Q: How does an antibody grip a surface where greasy side chains sit among amides, charges and exposed backbone? It has to cover the nonpolar parts without stranding polar groups that would otherwise bond to water. That is the problem at this site on the ClpXP protease specificity-enhancing factor.

The target sequence is: MDKKKPYLIKAIYDWCLNENTTPFLTVRLNGKSVVPIQFINEAEITLNISASATNGLSFNENDISFKARFNGIEEYLSIDYIEITAIFSKEDGDGLLFEVNTNNESSKQNSYKNSHLKVIK

The starting antibody Fv is: VH: EVQLVESGGGLVRPGRSLRLSCTVSGFTISKAAMSWVRQAPGKGLEWISFIRQSGDKVTKEYAASVKGRFTISRDDSKNIAYLQMNSLKTEDTAVYYCTRPGNFQIMHDNDQNKDVWGQGTTVTVSS VL: DIQMTQSPSSLSASVGDRVTITCRTSQDIGEELAWYQQKPGKAPKLLIFDADDLETGVPSRFSGSGSGTVFTLTISSLQPEDFAAYYCQQNFDASLTFGQGTRLEIK

Backbone model:
Amino acid sequence: MDKKKPYLIKAIYDWCLNENTTPFLTVRLNGKSVVPIQFINEAEITLNISASATNGLSFNENDISFKARFNGIEEYLSIDYIEITAIFSKEDGDGLLFEVNTNNESSKQNSYKNSHLKVIK
Amino acid sequence: EVQLVESGGGLVRPGRSLRLSCTVSGFTISKAAMSWVRQAPGKGLEWISFIRQSGDKVTKEYAASVKGRFTISRDDSKNIAYLQMNSLKTEDTAVYYCTRPGNFQIMHDNDQNKDVWGQGTTVTVSS
Amino acid sequence: DIQMTQSPSSLSASVGDRVTITCRTSQDIGEELAWYQQKPGKAPKLLIFDADDLETGVPSRFSGSGSGTVFTLTISSLQPEDFAAYYCQQNFDASLTFGQGTRLEIK
């Protein structure tokens, strides 16, 4: 994992807080993150991680951990930094993209659909 | 394509039982949250039951109006959700919708995360 | 149980009007509120989620606002296809309760 990646993600998260915008986190699931079971078969999910959408959000050494509600039920999540492919503002559509290396064929999908996002390798 | 089709509605007398089915295509029911919502003639929407997987457990919830009389279940091998309705009352008369509620923590950028409703099946409870 | 109370129960308006529908909750639900539209003989259609987020394909004349216990749905310029029933729904707890509905009728 690129050791700068957690700091870059935190910077965009903090930027969203300062601009009063909604940070979203795109995750390509490959067995390292803990998510609700209904998402285990998804190749990729994009999560609202704003303060209003999460409880106890923490940027740890290897993951971002938090609780969030899914159809009225609070669930625990752990998102491994290695599986994060983007962080961005919902309102601005601006943020950072990260290249993720994996043997999963779904990871070959183009993550650059948002053309104003800069890819970080 | 994601699709929900309800069946099993009909005319029944009070005190009897009826089982509704929701046949699912385009996704795996065992990994989804599924819900039943009903609408009495000329009335509003009433959520009545919810089933989903949470970790190793299946979680079921019921509205107070049906708790103890209705049972939600699923058959994962057939990809079908069920609503068993016992001790039916005239006030249970409604169109019954099967739904996969949208997950609002997730961006709705594809059909697998969107809110989906069936067309409904009519249950009439009359003496 | 989270009680959901909509006002008004019914409303008459003309094409081009701005309309506002209110949903009040019996407890603080943060922003965990959705708005649905239902036309006669049809299943409900999701319009707004998380109080103010537009679902894909919903026209921008629809908007939502509010947090806590009071929420509003606004249609900025009413169109002929907007005459329908409207429902709020909380998704804060697993009971997923609906408001009693608001009928929007042509004047």

A: Each swap can be read as a trade among packing, hydrogen bonding and loop shape. Every structure and effect here comes from computational prediction, with nothing measured. Numbering runs sequentially along each chain, without an antibody numbering scheme.

Q: I'm worried heavy-chain Q105R + light-chain D53N might wreck binding. Should I be?

A: No, predicted binding stays about the same. Heavy-chain Q105, in CDR-H3, hydrogen-bonds to the backbone of target N48 and A53. Arginine loses those bonds and sits near the like-charged target R69, though it rests against A53 and F70. In CDR-L2, light-chain N53 replaces a salt bridge to target K90 with a hydrogen bond. A new salt bridge from light-chain E32 to target R69 may compensate. Neither swap is kept.

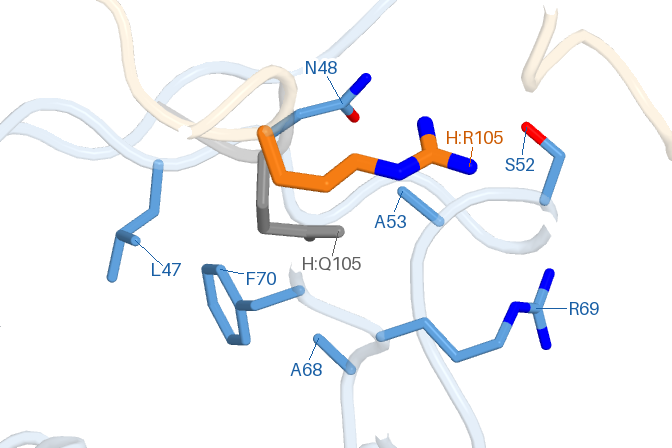
Heavy-chain Q105R is shown with the old side chain gray, the new one orange, and target residues including N48, A53, R69 and F70 blue. Dashes in these pictures mark polar contacts in a single prediction; the text follows the consensus of the predictions, so the two can differ.

Q: Is the heavy-chain N103L mutant worth pursuing?

A: Not for binding, which is predicted to be essentially unchanged. This CDR-H3 asparagine lies against target F39 and F70, while leucine lies against Q38 and F39. A nonpolar side chain of similar size seems simply to exchange one contact for another, and the parent sequence stays.

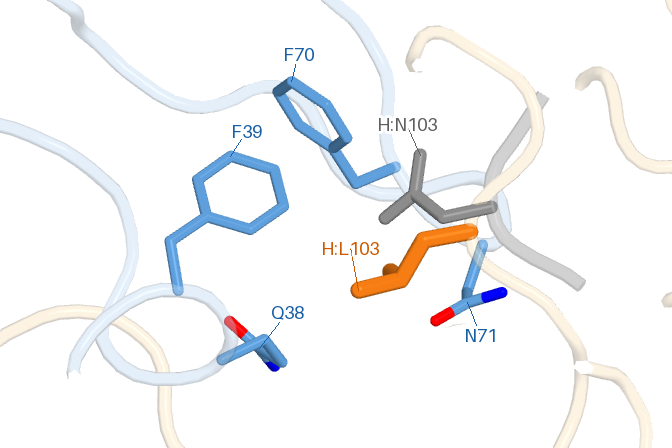
Heavy-chain N103L is shown with target Q38, F39, F70 and N71.

Q: Can you tell me whether heavy-chain Q105G + H108R improves or worsens binding?

A: Neither; it looks neutral in the prediction. Glycine gives up the glutamine's hydrogen bonds and packing, only grazing target T46 and N48. Heavy-chain position 108, also in CDR-H3, has no lasting contact either way. A new hydrogen bond from heavy-chain N113 to target E42 may offset the losses, but the pair is dropped.

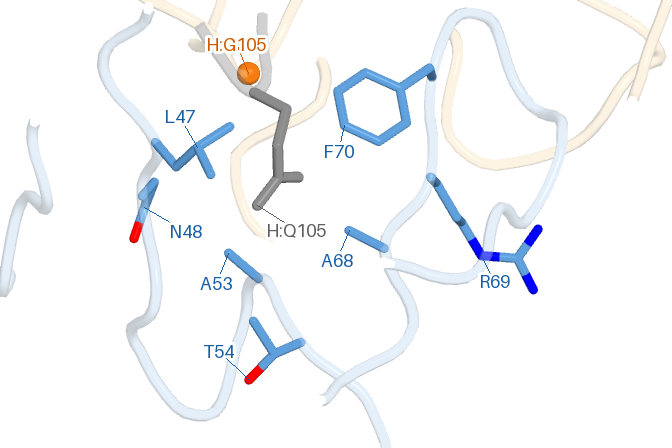
Heavy-chain Q105G is shown with target residues including N48, A53, A68 and F70.

Q: Should I worry that heavy-chain P101T might hurt binding?

A: Yes, binding is predicted to worsen. This CDR-H3 proline only brushes target N71, and the mutant has no reliable pose to inspect. Proline restricts the backbone, so it may be holding the loop in shape.

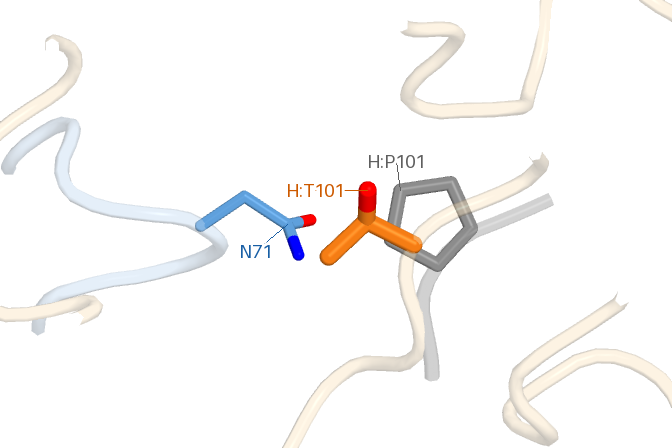
Heavy-chain P101T is shown with target N71.

Q: Is heavy-chain A33K worth pursuing for binding?

A: No, it is predicted to bind far worse. The CDR-H1 alanine sits just within reach of target N71. With lysine, the antibody cannot be placed with confidence, so the reason is a guess: a long, charged side chain may not fit where a methyl group does.

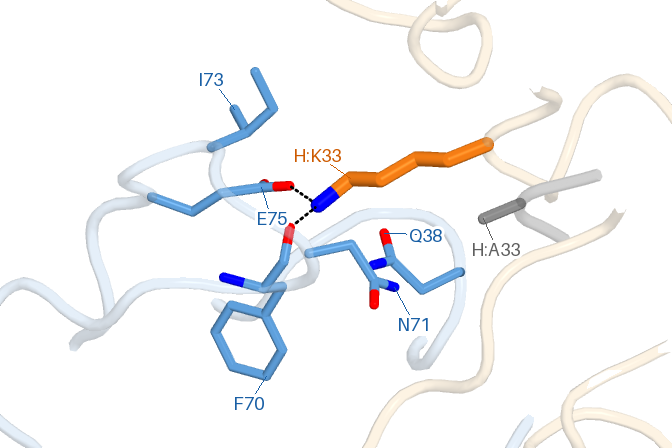
Heavy-chain A33K is shown with target Q38, F70, N71, I73 and E75.

Q: Does heavy-chain S54T + light-chain F92W improve or worsen binding?

A: It improves predicted binding greatly, and this mutant becomes the parent sequence. In CDR-H2, heavy-chain S54 hydrogen-bonds to target E75, whereas threonine, with its extra methyl, leans on target I73. In CDR-L3, light-chain W92 keeps the phenylalanine's backbone hydrogen bond and packing with target R69, offering the arginine a broader aromatic face.

Light-chain E31 also gains a hydrogen bond to target S52, while some heavy-chain packing on target I37, F39 and E75 disappears. Either swap or both could drive the gain, since neither appears alone.

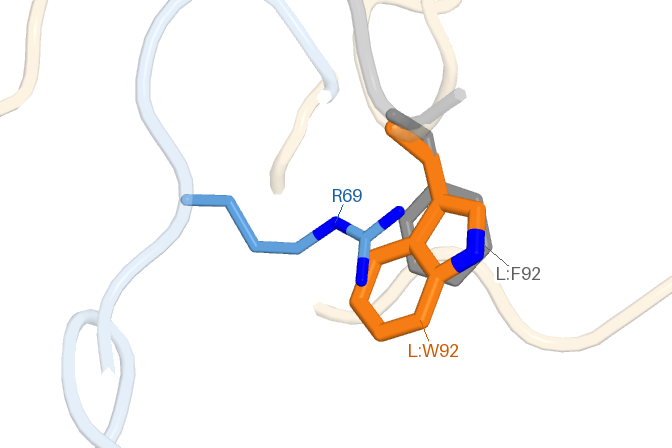
Light-chain F92W is shown with target R69.

Q: I'm worried heavy-chain G55R might damage binding. Should I be?

A: Yes, binding is predicted to fall sharply. This CDR-H2 glycine has no stable target contact, and the mutant yields no trustworthy pose, so contacts don't explain it. The loop may need glycine's backbone freedom or lack room for arginine.

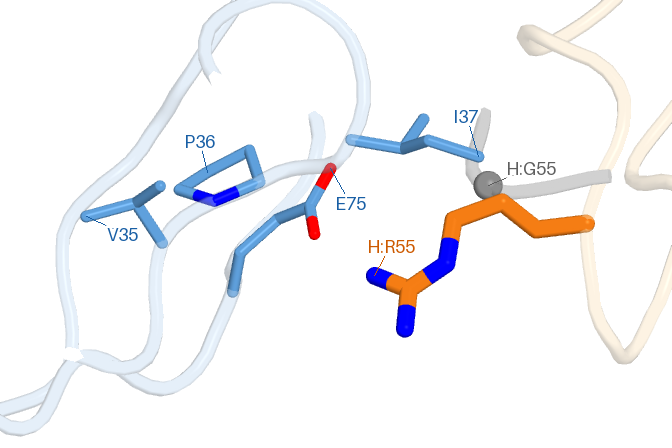
Heavy-chain G55R is shown with target V35, P36, I37 and E75.

Q: Is the light-chain A94S mutant worth following up?

A: Not for binding; the prediction hardly moves. Alanine and serine both skim target N71 and G72 from CDR-L3. The added hydroxyl finds no steady partner there, and alanine stays.

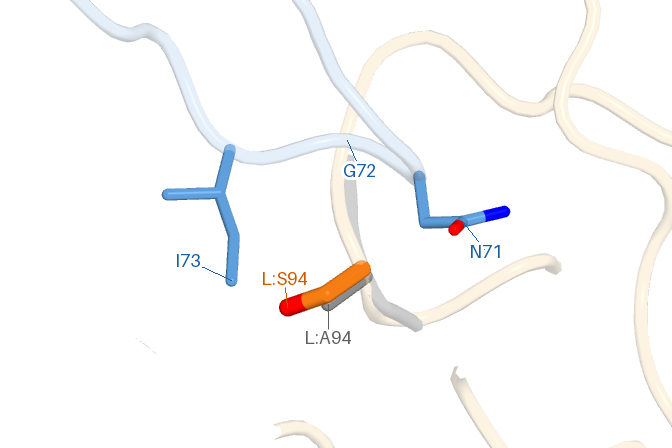
Light-chain A94S is shown with target N71, G72 and I73.

Q: Can you tell me whether heavy-chain K31S + F50T helps or hurts?

A: It hurts predicted binding. In CDR-H1, heavy-chain K31 rests on target Q38, which serine scarcely reaches. In CDR-H2, heavy-chain F50 covers target N71 and I73, and threonine loses both. Heavy-chain R52 picks up contacts with target N71 but loses its salt bridge to E75. Both swaps shorten a side chain and remove packing, so neither can take the blame alone.

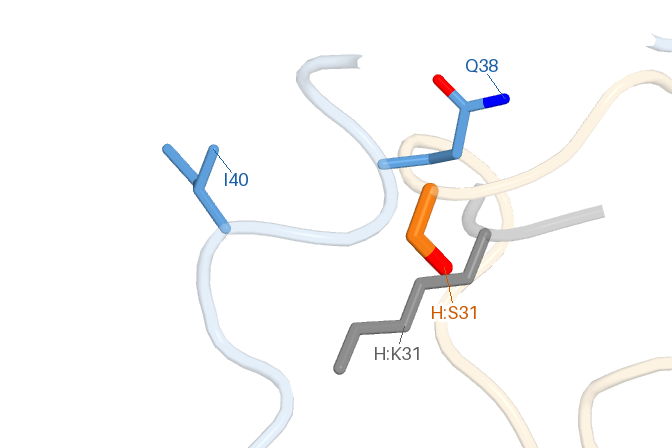
Heavy-chain K31S is shown with target Q38 and I40.

Q: Should I be concerned about heavy-chain P101N?

A: Yes, binding is expected to weaken. Asparagine, like proline, makes only glancing contact with target N71. Elsewhere, heavy-chain F50 loses its packing on target N71, and heavy-chain I106 on target F70, though other contacts form. Since threonine also does worse here, proline probably helps position its neighbors.

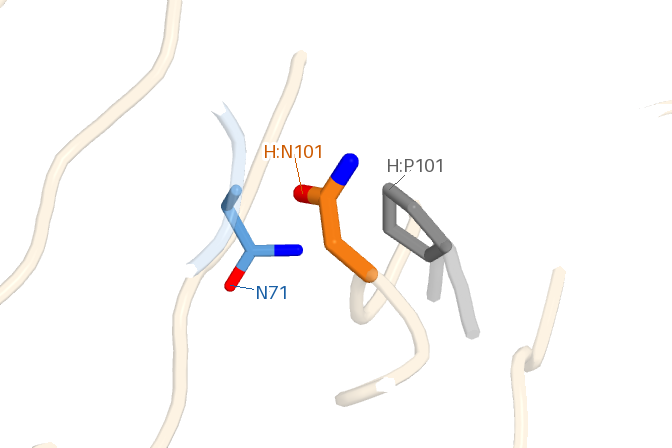
Heavy-chain P101N is shown with target N71.

Q: Is heavy-chain N103Y worth pursuing?

A: No, its modelled binding is worse. In the current parent sequence, the asparagine only brushes target F39, F70 and N71. Tyrosine presses against all three and Q38, but heavy-chain A33 comes away from target N71, and heavy-chain T59 from target I73. The ring may win its contacts by displacing others.

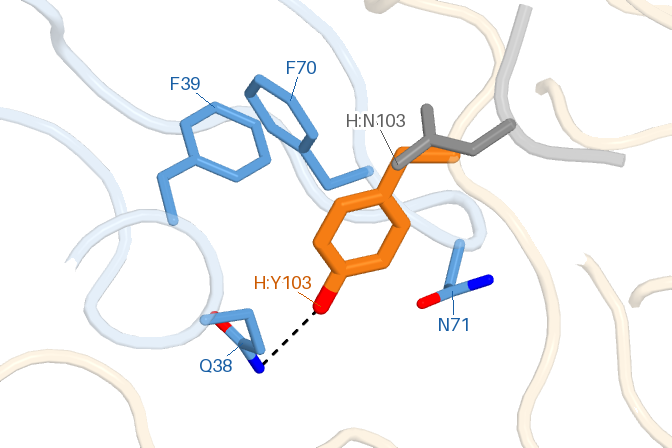
Heavy-chain N103Y is shown with target Q38, F39, F70 and N71.

Q: Does light-chain G30N improve or worsen binding?

A: It improves predicted binding and joins the parent sequence. The CDR-L1 glycine has no lasting contact, while asparagine hydrogen-bonds to the backbone of target S52. A short polar side chain seems well suited to reaching that exposed backbone. A close approach between two negative charges, light-chain D53 and target E91, also disappears, which may help.

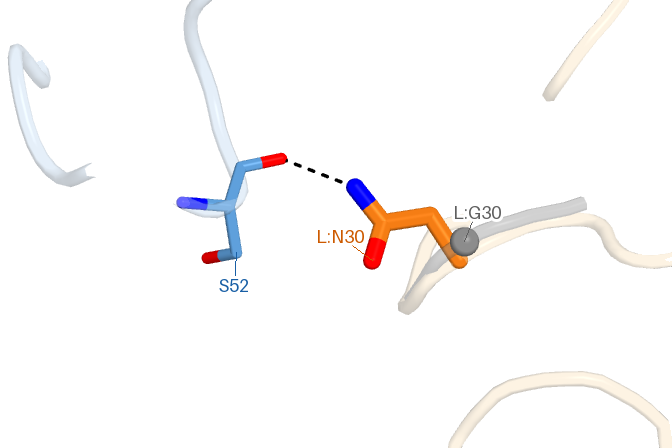
Light-chain G30N is shown with target S52.

Q: I'm worried heavy-chain N103Q might weaken binding. Should I be?

A: Yes, it is predicted to. Asparagine now lies against target F39, whereas glutamine hydrogen-bonds to target N71. CDR-H2 contacts shift too: heavy-chain R52 leaves target F39 and bonds to Q38, and heavy-chain Q53 loses its backbone bond to target Q38. With leucine neutral in the starting design and tyrosine worse, this position may tolerate little more than asparagine's length.

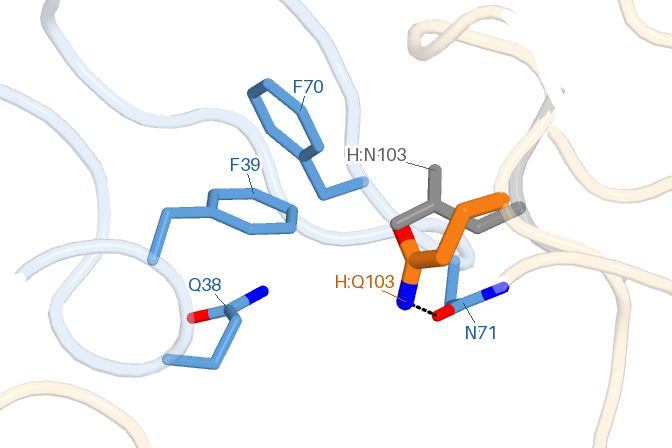
Heavy-chain N103Q is shown with target Q38, F39, F70 and N71.

Q: Is the heavy-chain T59M + Q112H mutant worth taking further?

A: No, it is predicted to bind much worse. Methionine in CDR-H2 touches target I73, as threonine does. In CDR-H3, glutamine grazes target N41, while histidine settles against E42. Some packing appears elsewhere, but heavy-chain K31, A33 and R52 lose theirs on target Q38, N71 and F39, respectively. These shifts don't clearly explain so large a drop, or say which swap causes it.

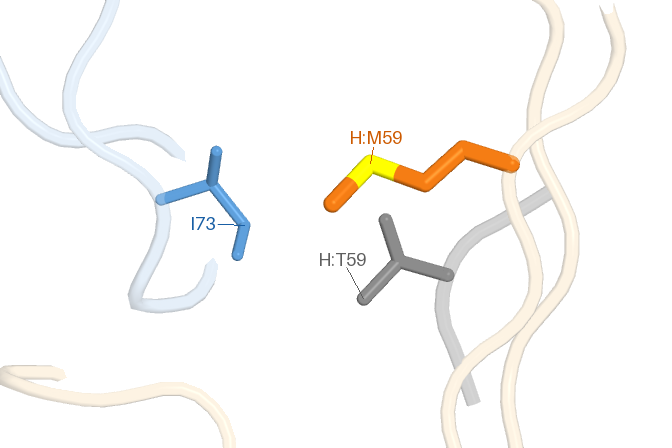
Heavy-chain T59M is shown with target I73.

Q: Can you tell me which way light-chain L96H moves binding?

A: It strengthens predicted binding and is carried into the parent sequence. The CDR-L3 leucine makes no consistent target contact. Histidine lies against target N71 and hydrogen-bonds to its backbone. A flat ring with polar nitrogens can both cover a surface and satisfy a backbone group, which plausibly suits this polar loop.

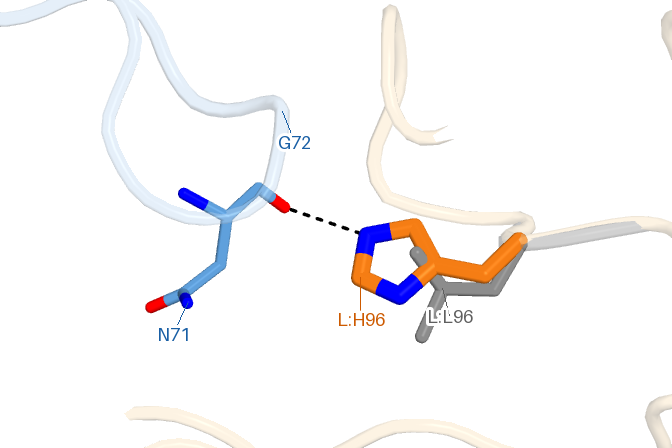
Light-chain L96H is shown with target N71 and G72.

Q: Should I worry about heavy-chain R52I?

A: Yes, computed binding worsens. This CDR-H2 arginine lies along target F39, N71 and I73, hydrogen-bonds to the backbone of F70 and forms a salt bridge with E75. Isoleucine is shorter and uncharged, and it barely reaches target N71 and I73. Heavy-chain F50 and T59 also lose target I73, suggesting that arginine helps seat its neighbors.

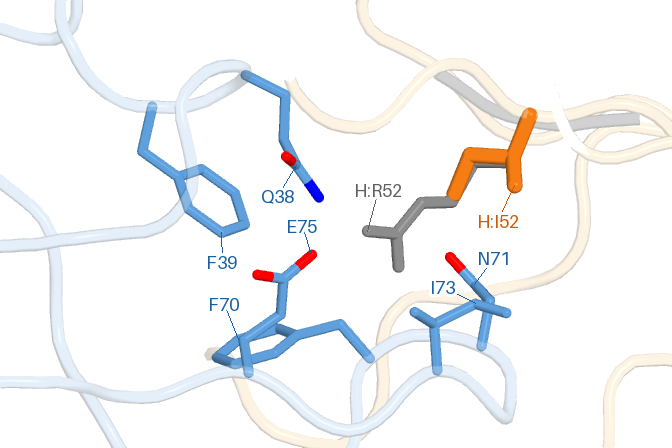
Heavy-chain R52I is shown with target Q38, F39, F70, N71, I73 and E75.

Q: Is heavy-chain D109F worth pursuing for binding?

A: No, it is expected to bind worse. The CDR-H3 aspartate has no steady partner on the target, while phenylalanine meets target T46 and Y112. Those added contacts don't explain the decline; perhaps aspartate favors a more useful loop shape.

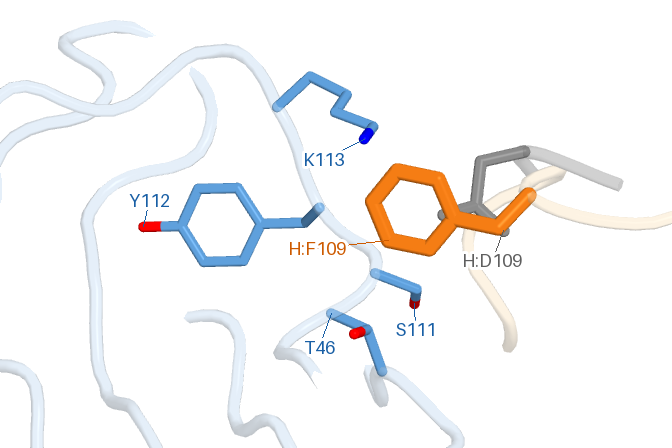
Heavy-chain D109F is shown with target T46, S111, Y112 and K113, with the old binder laid onto the new pose.

Q: Which design comes out best overall?

A: The one carrying heavy-chain S54T and light-chain G30N + F92W + L96H. It is predicted to bind far better than the start, and its interface is modelled with confidence.

Its sequence is: VH: EVQLVESGGGLVRPGRSLRLSCTVSGFTISKAAMSWVRQAPGKGLEWISFIRQTGDKVTKEYAASVKGRFTISRDDSKNIAYLQMNSLKTEDTAVYYCTRPGNFQIMHDNDQNKDVWGQGTTVTVSS VL: DIQMTQSPSSLSASVGDRVTITCRTSQDINEELAWYQQKPGKAPKLLIFDADDLETGVPSRFSGSGSGTVFTLTISSLQPEDFAAYYCQQNWDASHTFGQGTRLEIK

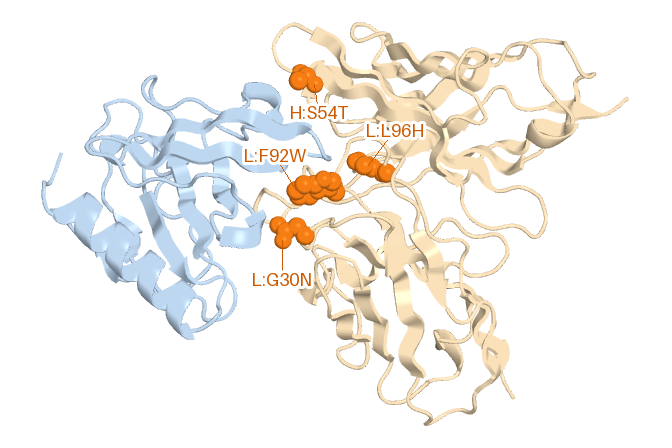
The whole final complex is shown with the target pale blue, the binder pale orange, and side chains that differ from the start as orange spheres.

Q: What does this target want from a binder?

A: The predictions favor surrounding target R69 through E75 with side chains that combine packing and polar bonds. That means a long, positive arginine at heavy-chain 52 and a polar ring, histidine, at light-chain 96. Heavy-chain T54 and light-chain W92 are favored as a pair. Aromatic heavy-chain F50 and compact T59 cover target I73, though the evidence for keeping them comes from double swaps. Toward target S52, a hydrogen-bonding asparagine is favored at light-chain 30.

Heavy-chain I106 and M107 cover nonpolar target residues including F24, F39, I45 and F88, but no swap tests them. Heavy-chain Q105 looks well connected, yet proves replaceable in the paired swaps.

The predictions also favor keeping heavy-chain A33 and G55 small, P101 as proline and D109 as aspartate, however little they touch the target. They argue against long, positive side chains at heavy-chain 33 and 55, and against extending heavy-chain 103 or putting phenylalanine at 109, even when that creates new contacts.